The target is a PX domain-containing protein from Stentor coeruleus.

Target sequence: MEIGIPYIRTIMNENDPYIVYKVEVKFRNWKNSVEKRYSEFLELHREMKMVRKILHTRLPRFPGKHVWKRFMHTFSADDIEERRVGLEEYLRMLAVTECARSTEYFPGFLEMPLEIREEYIIKKD

Starting minibinder sequence: MKKFSIEMDQFFKRDKETGEPYVLVNIFAEEEETGELYKYTIRIPAEEHSIKRLIEISKEIREELNK

Computed backbone of the complex, before any changes:
């Protein structure tokens, strides 16, 4: 699986801009592009931690573990880029884990179609 | 008067000749009533880039497109 976050997009609502990360993925003959907010990465990691607890395996470190929350308008270019790179690395390492391949959470995050999920998800029994 | 949906794509780059970091910003402004699309491309030195700066740019675009 090839996965990356090549750029970010800011949605410029007049009073409440927000950032989405452009996630691009390629797996065999399937490719996709999805837009995810940071909170959606946090939720994915929370889901992966629940799966890790059941499977007794390891997960990659989630970026921003030591980054204090800031108001969005105070984020510098370096802060934004550090997060993009950290999230990109997290996804690349996660994609090959047992946790990611054992449930629908990670395939769902990528909006993976059912036929591709059958190729990605580890079959039990 | 006119309302626009504005989206900005940000690519973090370095100038190949000078090594200076910058952000390439592709801006898409769509008028909500008509669907007419306006596109802009700008470079922002990395040291000057922030969400606050992008908010300022979006306000300037909204003002310009309204006359």
């Amino acid at each position: 699986m090839e996965i990356g976050i090549p750029y970010i997009r800011t949605i410029m609502n007049e009073n409440d801009p927000y950032i989405v990360y452009k996630v691009e993925v390629k797996f065999r003959n399937w490719k996709n592009s999805v837009e995810k907010r940071y909170s959606e990465f946090l939720e994915l990691h929370r889901e992966m931690k629940m799966v890790r607890k059941i499977l007794h395996t390891r997960l990659p470190r989630f970026p921003g573990k030591h980054v204090w929350k800031r108001f969005m308008h105070t984020f510098s270019a370096d802060d934004i880029e550090e997060r993009r790179v950290g999230l990109e690395e997290y996804l690349r390492m996660l994609a090959v884990t047992e946790c990611a391949r054992s449930t629908e959470y990670f395939p769902g995050f990528l909006e993976m179609p059912l036929e591709i999920r059958e190729e990605y998800i580890i079959k039990k029994d | 008067m006119k309302k626009f949906s504005i989206e900005m794509d940000q690519f973090f780059k370095r100038d190949k000749e000078t090594g200076e970091p910058y952000v390439l910003v592709n801006i898409f402004a769509e008028e909500e009533e008509t669907g007419e699309l306006y596109k802009y491309t700008i470079r922002i030195p990395a040291e000057e880039h922030s969400i606050k700066r992008l908010i300022e740019i979006s306000k300037e675009i909204r003002e310009e497109l309204n006359k």

All structures and effects on binding described here are computational predictions, not measurements.

The first design carries K52S, in helix 1 of the binder, where K52 only grazes target H73. Predicted binding is essentially unchanged. The serine makes the same marginal contact, which suggests that the lysine's length and charge contribute little. The starting sequence remains the working design.

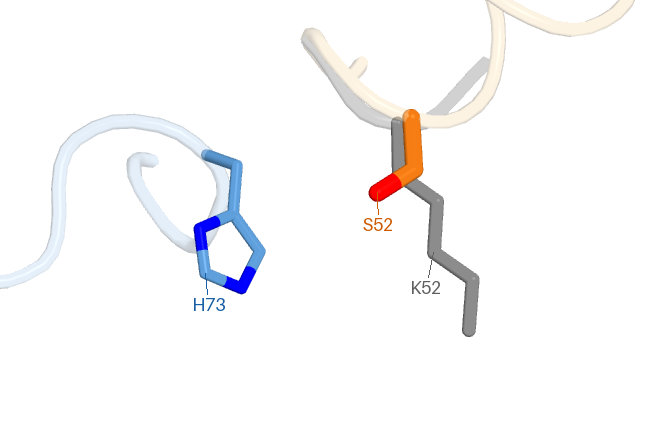
K52S is shown with the old side chain in gray, the new one in orange and target H73 in blue. These views use one predicted model apiece and draw its polar contacts as dashes; the text goes by what most predictions agree on, which may be fewer bonds.

D9E lengthens an acidic residue in binder strand 1 that packs against target Y7 and forms a salt bridge with target R9. The modelled interaction gets weaker, and the binder can no longer be placed reliably. Since glutamate keeps the charge, the reach of the side chain probably matters.

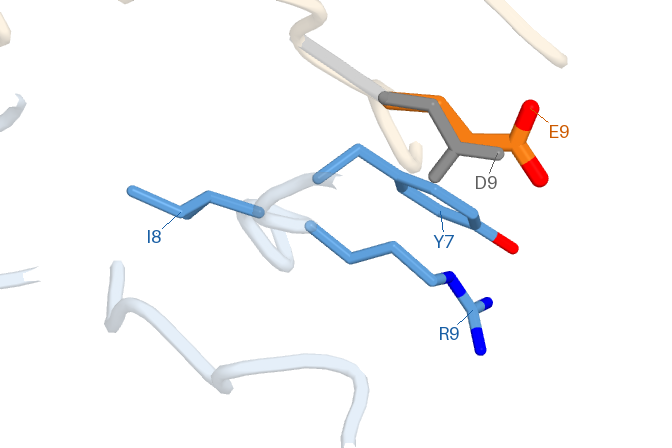
D9E is shown with target Y7, I8 and R9.

K52F puts an aromatic ring in place of the lysine that brushes target H73. Predicted binding stays about the same, and the mutation is not kept. F52 finds no stable partner, and neighbouring binder I51 loses its packing against target I19 and I80, apparently at little net cost.

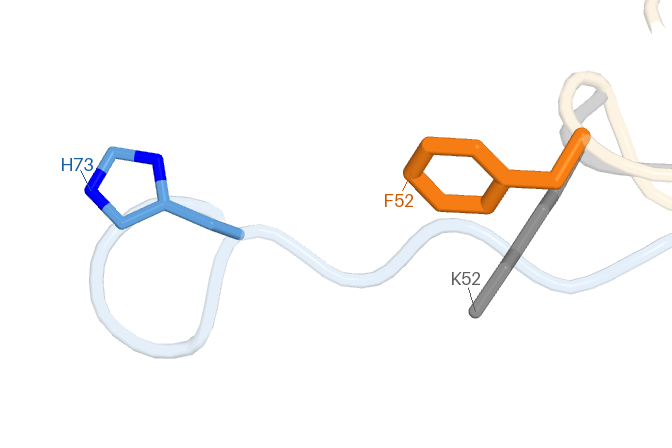
K52F appears beside target H73.

Q10K alters a strand 1 residue that pairs its backbone with target I8, packs against that residue and hydrogen bonds to target T10. Predicted binding is sharply reduced. No dependable pose emerges, so the cause is uncertain, but lysine adds a charge beside a hydrophobic residue and lacks the amide's ability to both donate and accept hydrogen bonds.

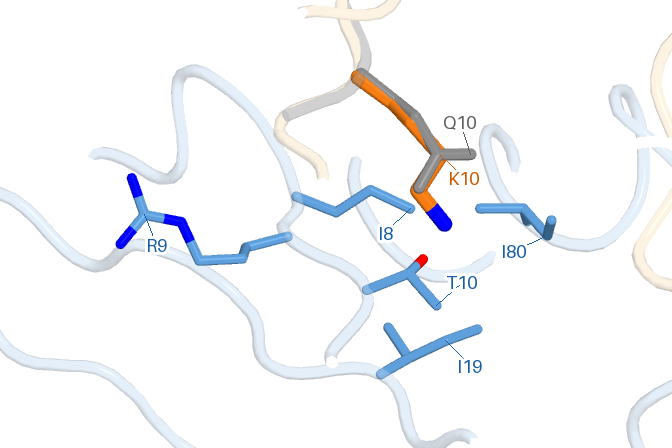
Q10K is overlaid on the earlier design's pose, with target I8, R9, T10, I19 and I80.

D9Q substitutes a longer, neutral amide for the aspartate that contacts target Y7 and R9. The result is a weaker modelled interaction, with the binder's position left uncertain. Loss of the salt bridge may contribute, although the glutamate result indicates that charge alone is not enough.

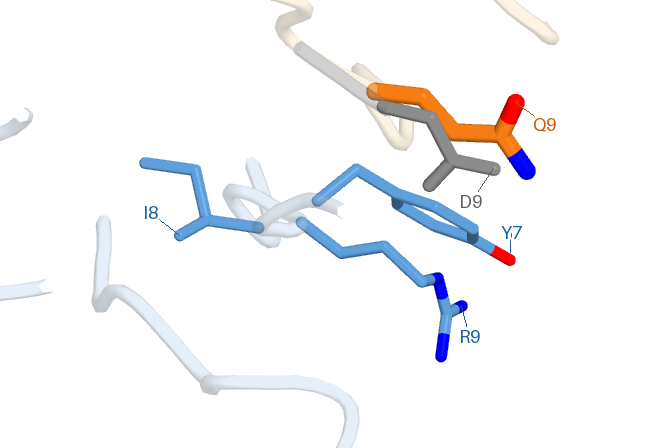
D9Q is drawn with target Y7, I8 and R9.

R62Y replaces a helix 1 arginine that hydrogen bonds to the backbone of target M12 and lies against target E14, forming a salt bridge with it. The modelled interaction gets much weaker. The new contacts cannot be established, but a neutral, rigid ring is unlikely to serve both a backbone group and a carboxylate as the flexible, positive arginine does.

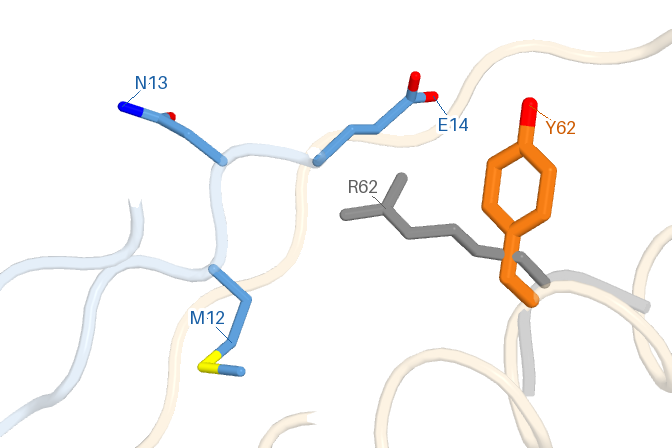
R62Y is laid onto the earlier design's pose, near target M12, N13 and E14.

Q10D introduces a short acid where the glutamine meets target I8 and T10. Predicted binding is greatly reduced, and the complex has no well-defined arrangement. With either charge disfavored here, the position seems to need a neutral side chain long enough to cover target I8 and reach target T10.

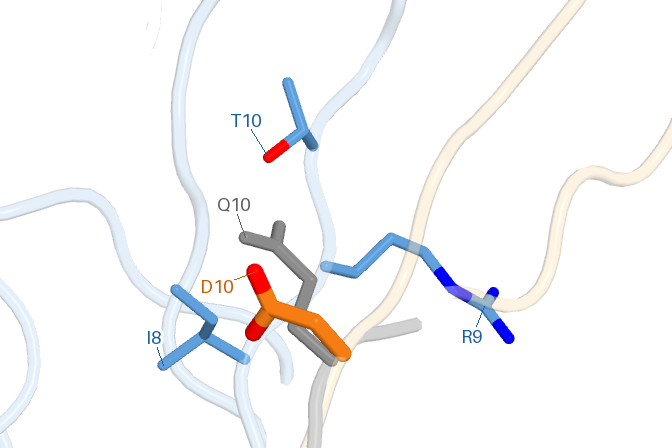
Q10D is superimposed on the earlier design's pose, with target I8, R9 and T10.

F12V shrinks a strand 1 residue whose ring rests against target I8 and the target's helical A77, I80 and E81. There is no appreciable change in predicted binding. V12 reaches only target E81, and binder I51 loses contact with target I80. The contacts do not explain why so much packing can be spared. The starting sequence is still the working design.

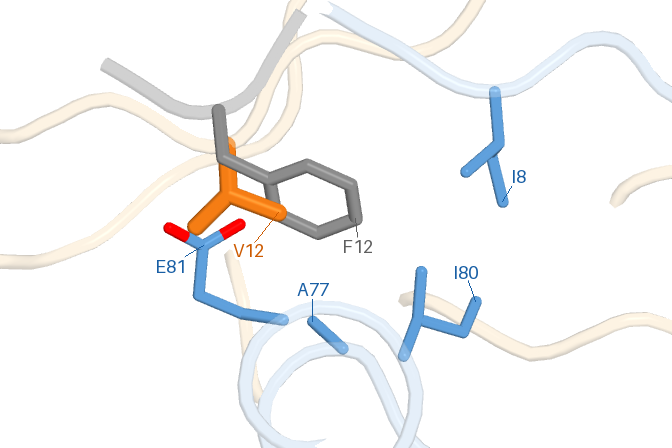
F12V is shown among target I8, A77, I80 and E81.

E7I places a hydrophobic side chain in strand 1, where the glutamate packs against target R9 and I11 and forms a salt bridge with that arginine. The modelled interaction gets much stronger, and this becomes the working design. I7 keeps both packing partners without the salt bridge, while binder I51 loses target I80. Isoleucine probably suits target I11 and the aliphatic stem of target R9 better, and its β-branching generally favors a strand conformation.

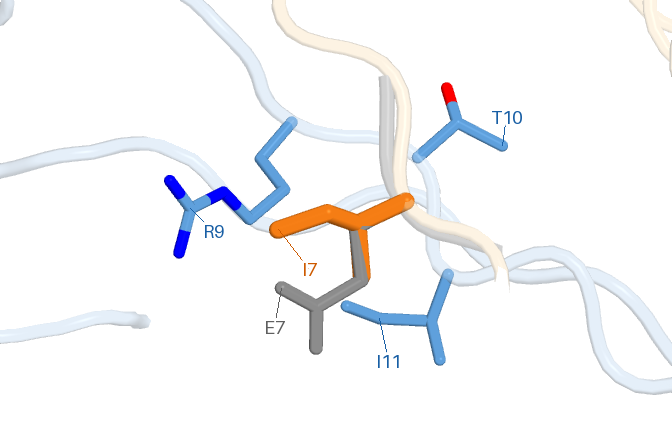
E7I appears with target R9, T10 and I11.

I55V trims a helix 1 residue that, in the working design, lies against target P17. Predicted binding is effectively unchanged, so I55 stays. The valine touches target M12 as well as P17, while binder Q10 no longer packs against target I8. A slightly smaller hydrophobic residue appears adequate here.

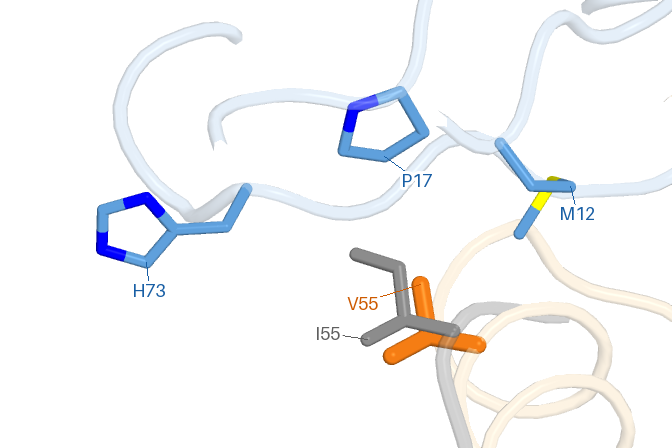
I55V is drawn with target M12, P17 and H73.

I6E brings a charge to a strand 1 position that shares a backbone hydrogen bond with target M12 and packs against it. A large reduction in predicted binding follows. E6 retains both contacts, but binder L54 and S58 lose their packing against the methionine. The carboxylate likely disturbs the largely nonpolar enclosure that the binder's strand and helix form around target M12.

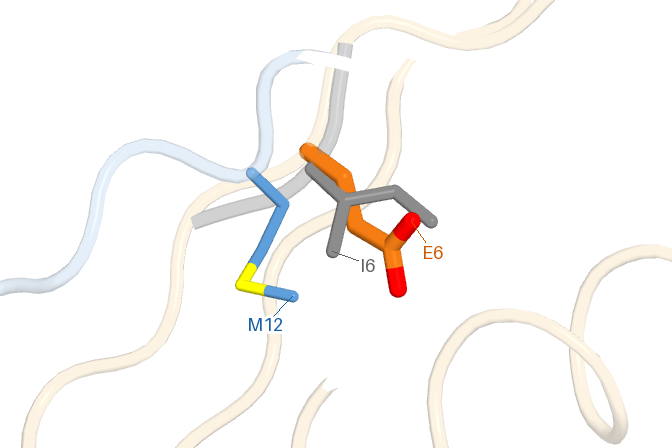
I6E is shown next to target M12.

D9S leaves a small hydroxyl side chain where the aspartate rests on target Y7 and pairs with target R9. The modelled interaction becomes far weaker, with no trustworthy placement of the binder. Serine is short and polar but cannot form a salt bridge, suggesting that compact size is also insufficient on its own.

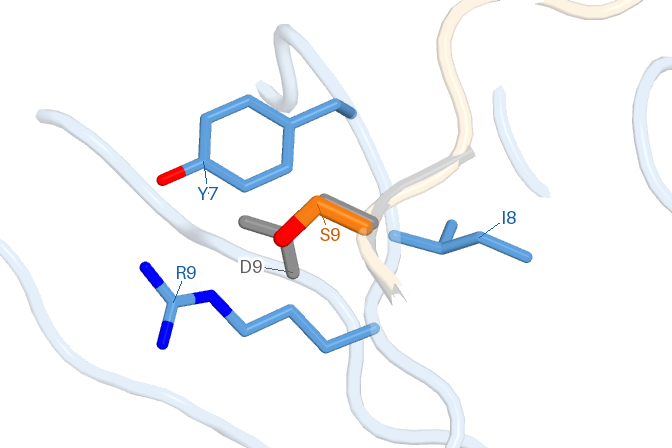
D9S appears with target Y7, I8 and R9.

A46S adds a hydroxyl to a binder loop residue that makes only glancing contact with target A77. Predicted binding is improved, and the mutation joins E7I in the working design. S46 touches target A77 just as lightly, so the contacts do not account for the gain; an effect on the loop's conformation is one possibility.

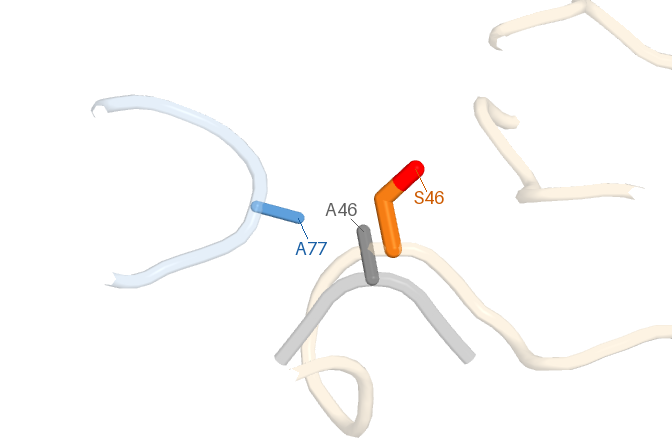
A46S is shown near target A77.

K52A cuts the lysine at the fringe of target H73 back to a methyl group. The modelled interaction holds at about the same strength, and the mutation is set aside. A52 packs against target H73 and forms a backbone hydrogen bond with it. Serine, phenylalanine and alanine all perform like lysine, so this side chain seems to matter little.

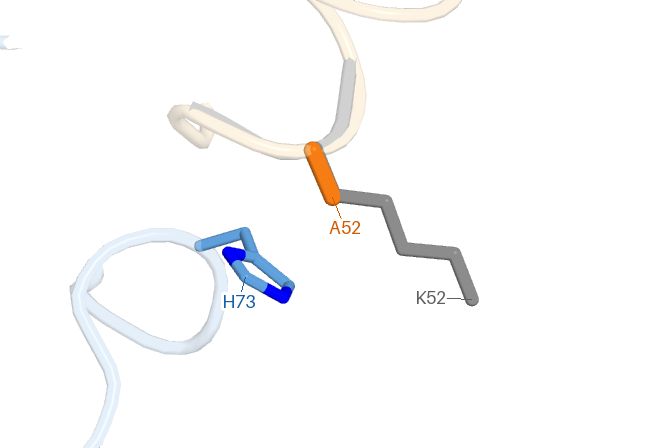
K52A is drawn beside target H73.

M8F changes a strand 1 residue that pairs its backbone with target T10 and packs against target M12. Predicted binding is about the same, and M8 is retained. F8 preserves both contacts. Binder I51 gains packing with target P17 and a backbone hydrogen bond to target F75, and binder K52 gains a backbone hydrogen bond to target H73. However, binder I6 and L54 stop packing against target M12, as does binder D9 against target R9. The gains and losses plausibly cancel.

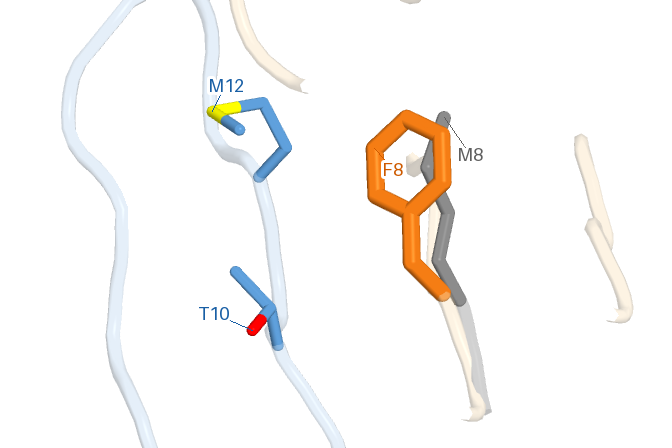
M8F is shown with target T10 and M12.

H49Y enlarges a binder loop residue that sits against target A77. The modelled interaction gets stronger, and the working design now carries E7I, A46S and H49Y. Y49 keeps target A77 and also reaches target I80, although binder D9 loses its packing against target R9. The larger ring probably helps by covering more of the nonpolar surface of the target helix.

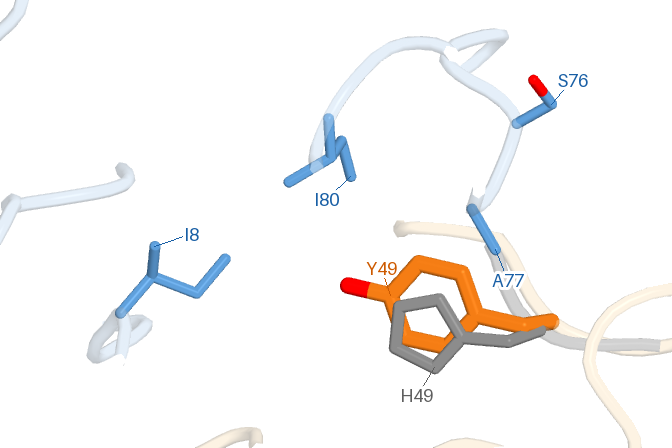
H49Y appears with target I8, S76, A77 and I80.

K67Q neutralizes the side chain of the binder's C-terminal residue, which has no persistent contact with the target. This leaves predicted binding essentially unchanged and is not carried forward. The glutamine likewise finds no partner, consistent with a position outside the interface.

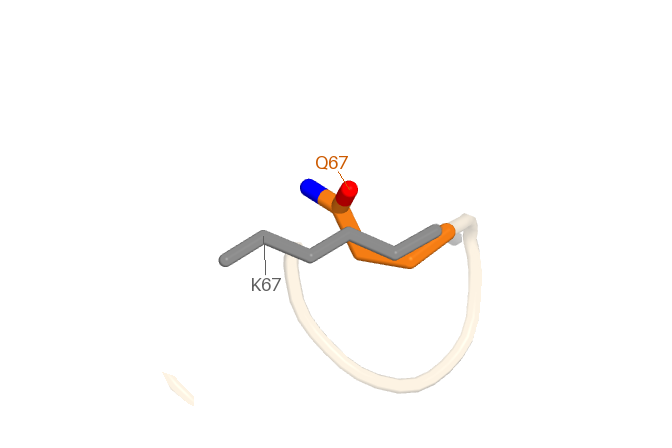
K67Q is shown with no target residue close enough to draw.

I55M puts a longer, unbranched side chain where the isoleucine now contacts target M12, P17 and H73. The modelled interaction is about as strong as before, and I55 remains. M55 keeps only target P17, and binder I51 loses target I80. Together with the valine result, this suggests that the position tolerates several hydrophobic shapes.

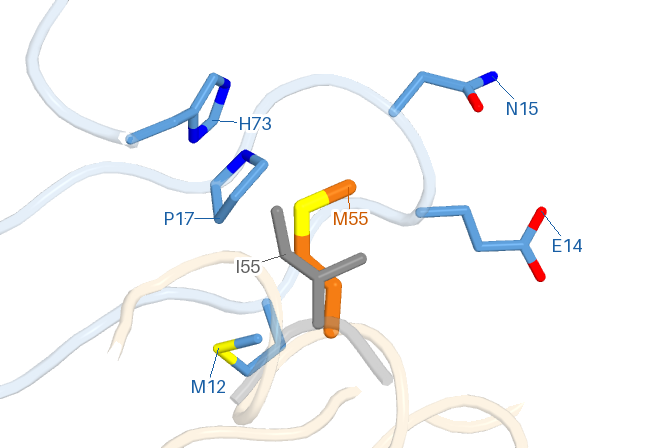
I55M is drawn with target M12, E14, N15, P17 and H73.

D9G removes the side chain that packs against target Y7 and forms the salt bridge to target R9. Predicted binding is strongly reduced, so D9 is kept. The glycine only skims target I8 and R9. Both of the aspartate's interactions are gone, and the added backbone flexibility may also loosen the strand.

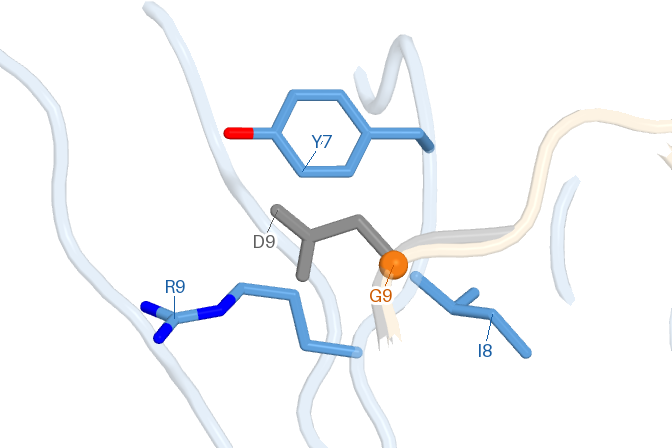
D9G is shown alongside target Y7, I8 and R9.

The best design overall combines E7I, A46S and H49Y. Its predicted binding is greatly improved over the starting design, and its interface is modelled with confidence.

Final sequence: MKKFSIIMDQFFKRDKETGEPYVLVNIFAEEEETGELYKYTIRIPSEEYSIKRLIEISKEIREELNK

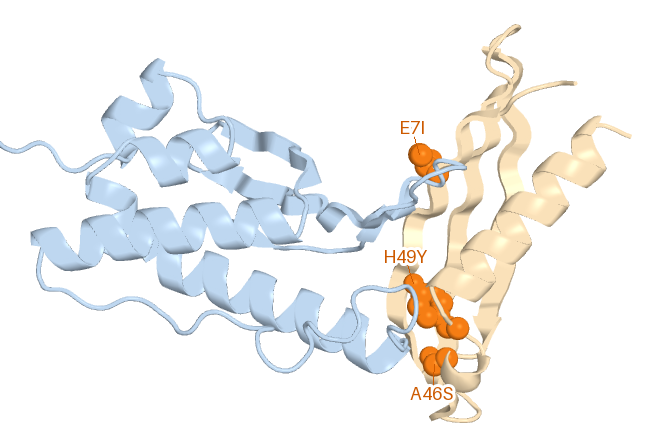
The final complex is shown with the target in pale blue, the binder in pale orange and the side chains changed by E7I, A46S and H49Y as orange spheres.

The predictions favor a binder whose strand pairs with the target's, through backbone hydrogen bonds from binder positions 6, 8 and 10 to target M12, T10 and I8, respectively. Along this binder strand, they favor hydrophobic residues at 6 and 8, and isoleucine over glutamate at 7, even at the cost of a salt bridge. Position 9 does best with aspartate, apparently because it offers target R9 a negative charge at a suitable distance. Position 10 does best with neutral glutamine. In the binder helix, L54, I55 and S58 help enclose target M12, and arginine is favored at 62, where it engages target E14 and the backbone of target M12.

Near the target helix bearing A77 and I80, the predictions favor tyrosine at binder position 49 and, for less clear reasons, serine at 46. Binder F12 also covers this patch but can give way to valine, and binder positions 52, 55 and 67 tolerate the substitutions tried. The binder changes to avoid are an acid at 6, either charge at 10, a longer or uncharged residue at 9, and tyrosine in place of the arginine at 62.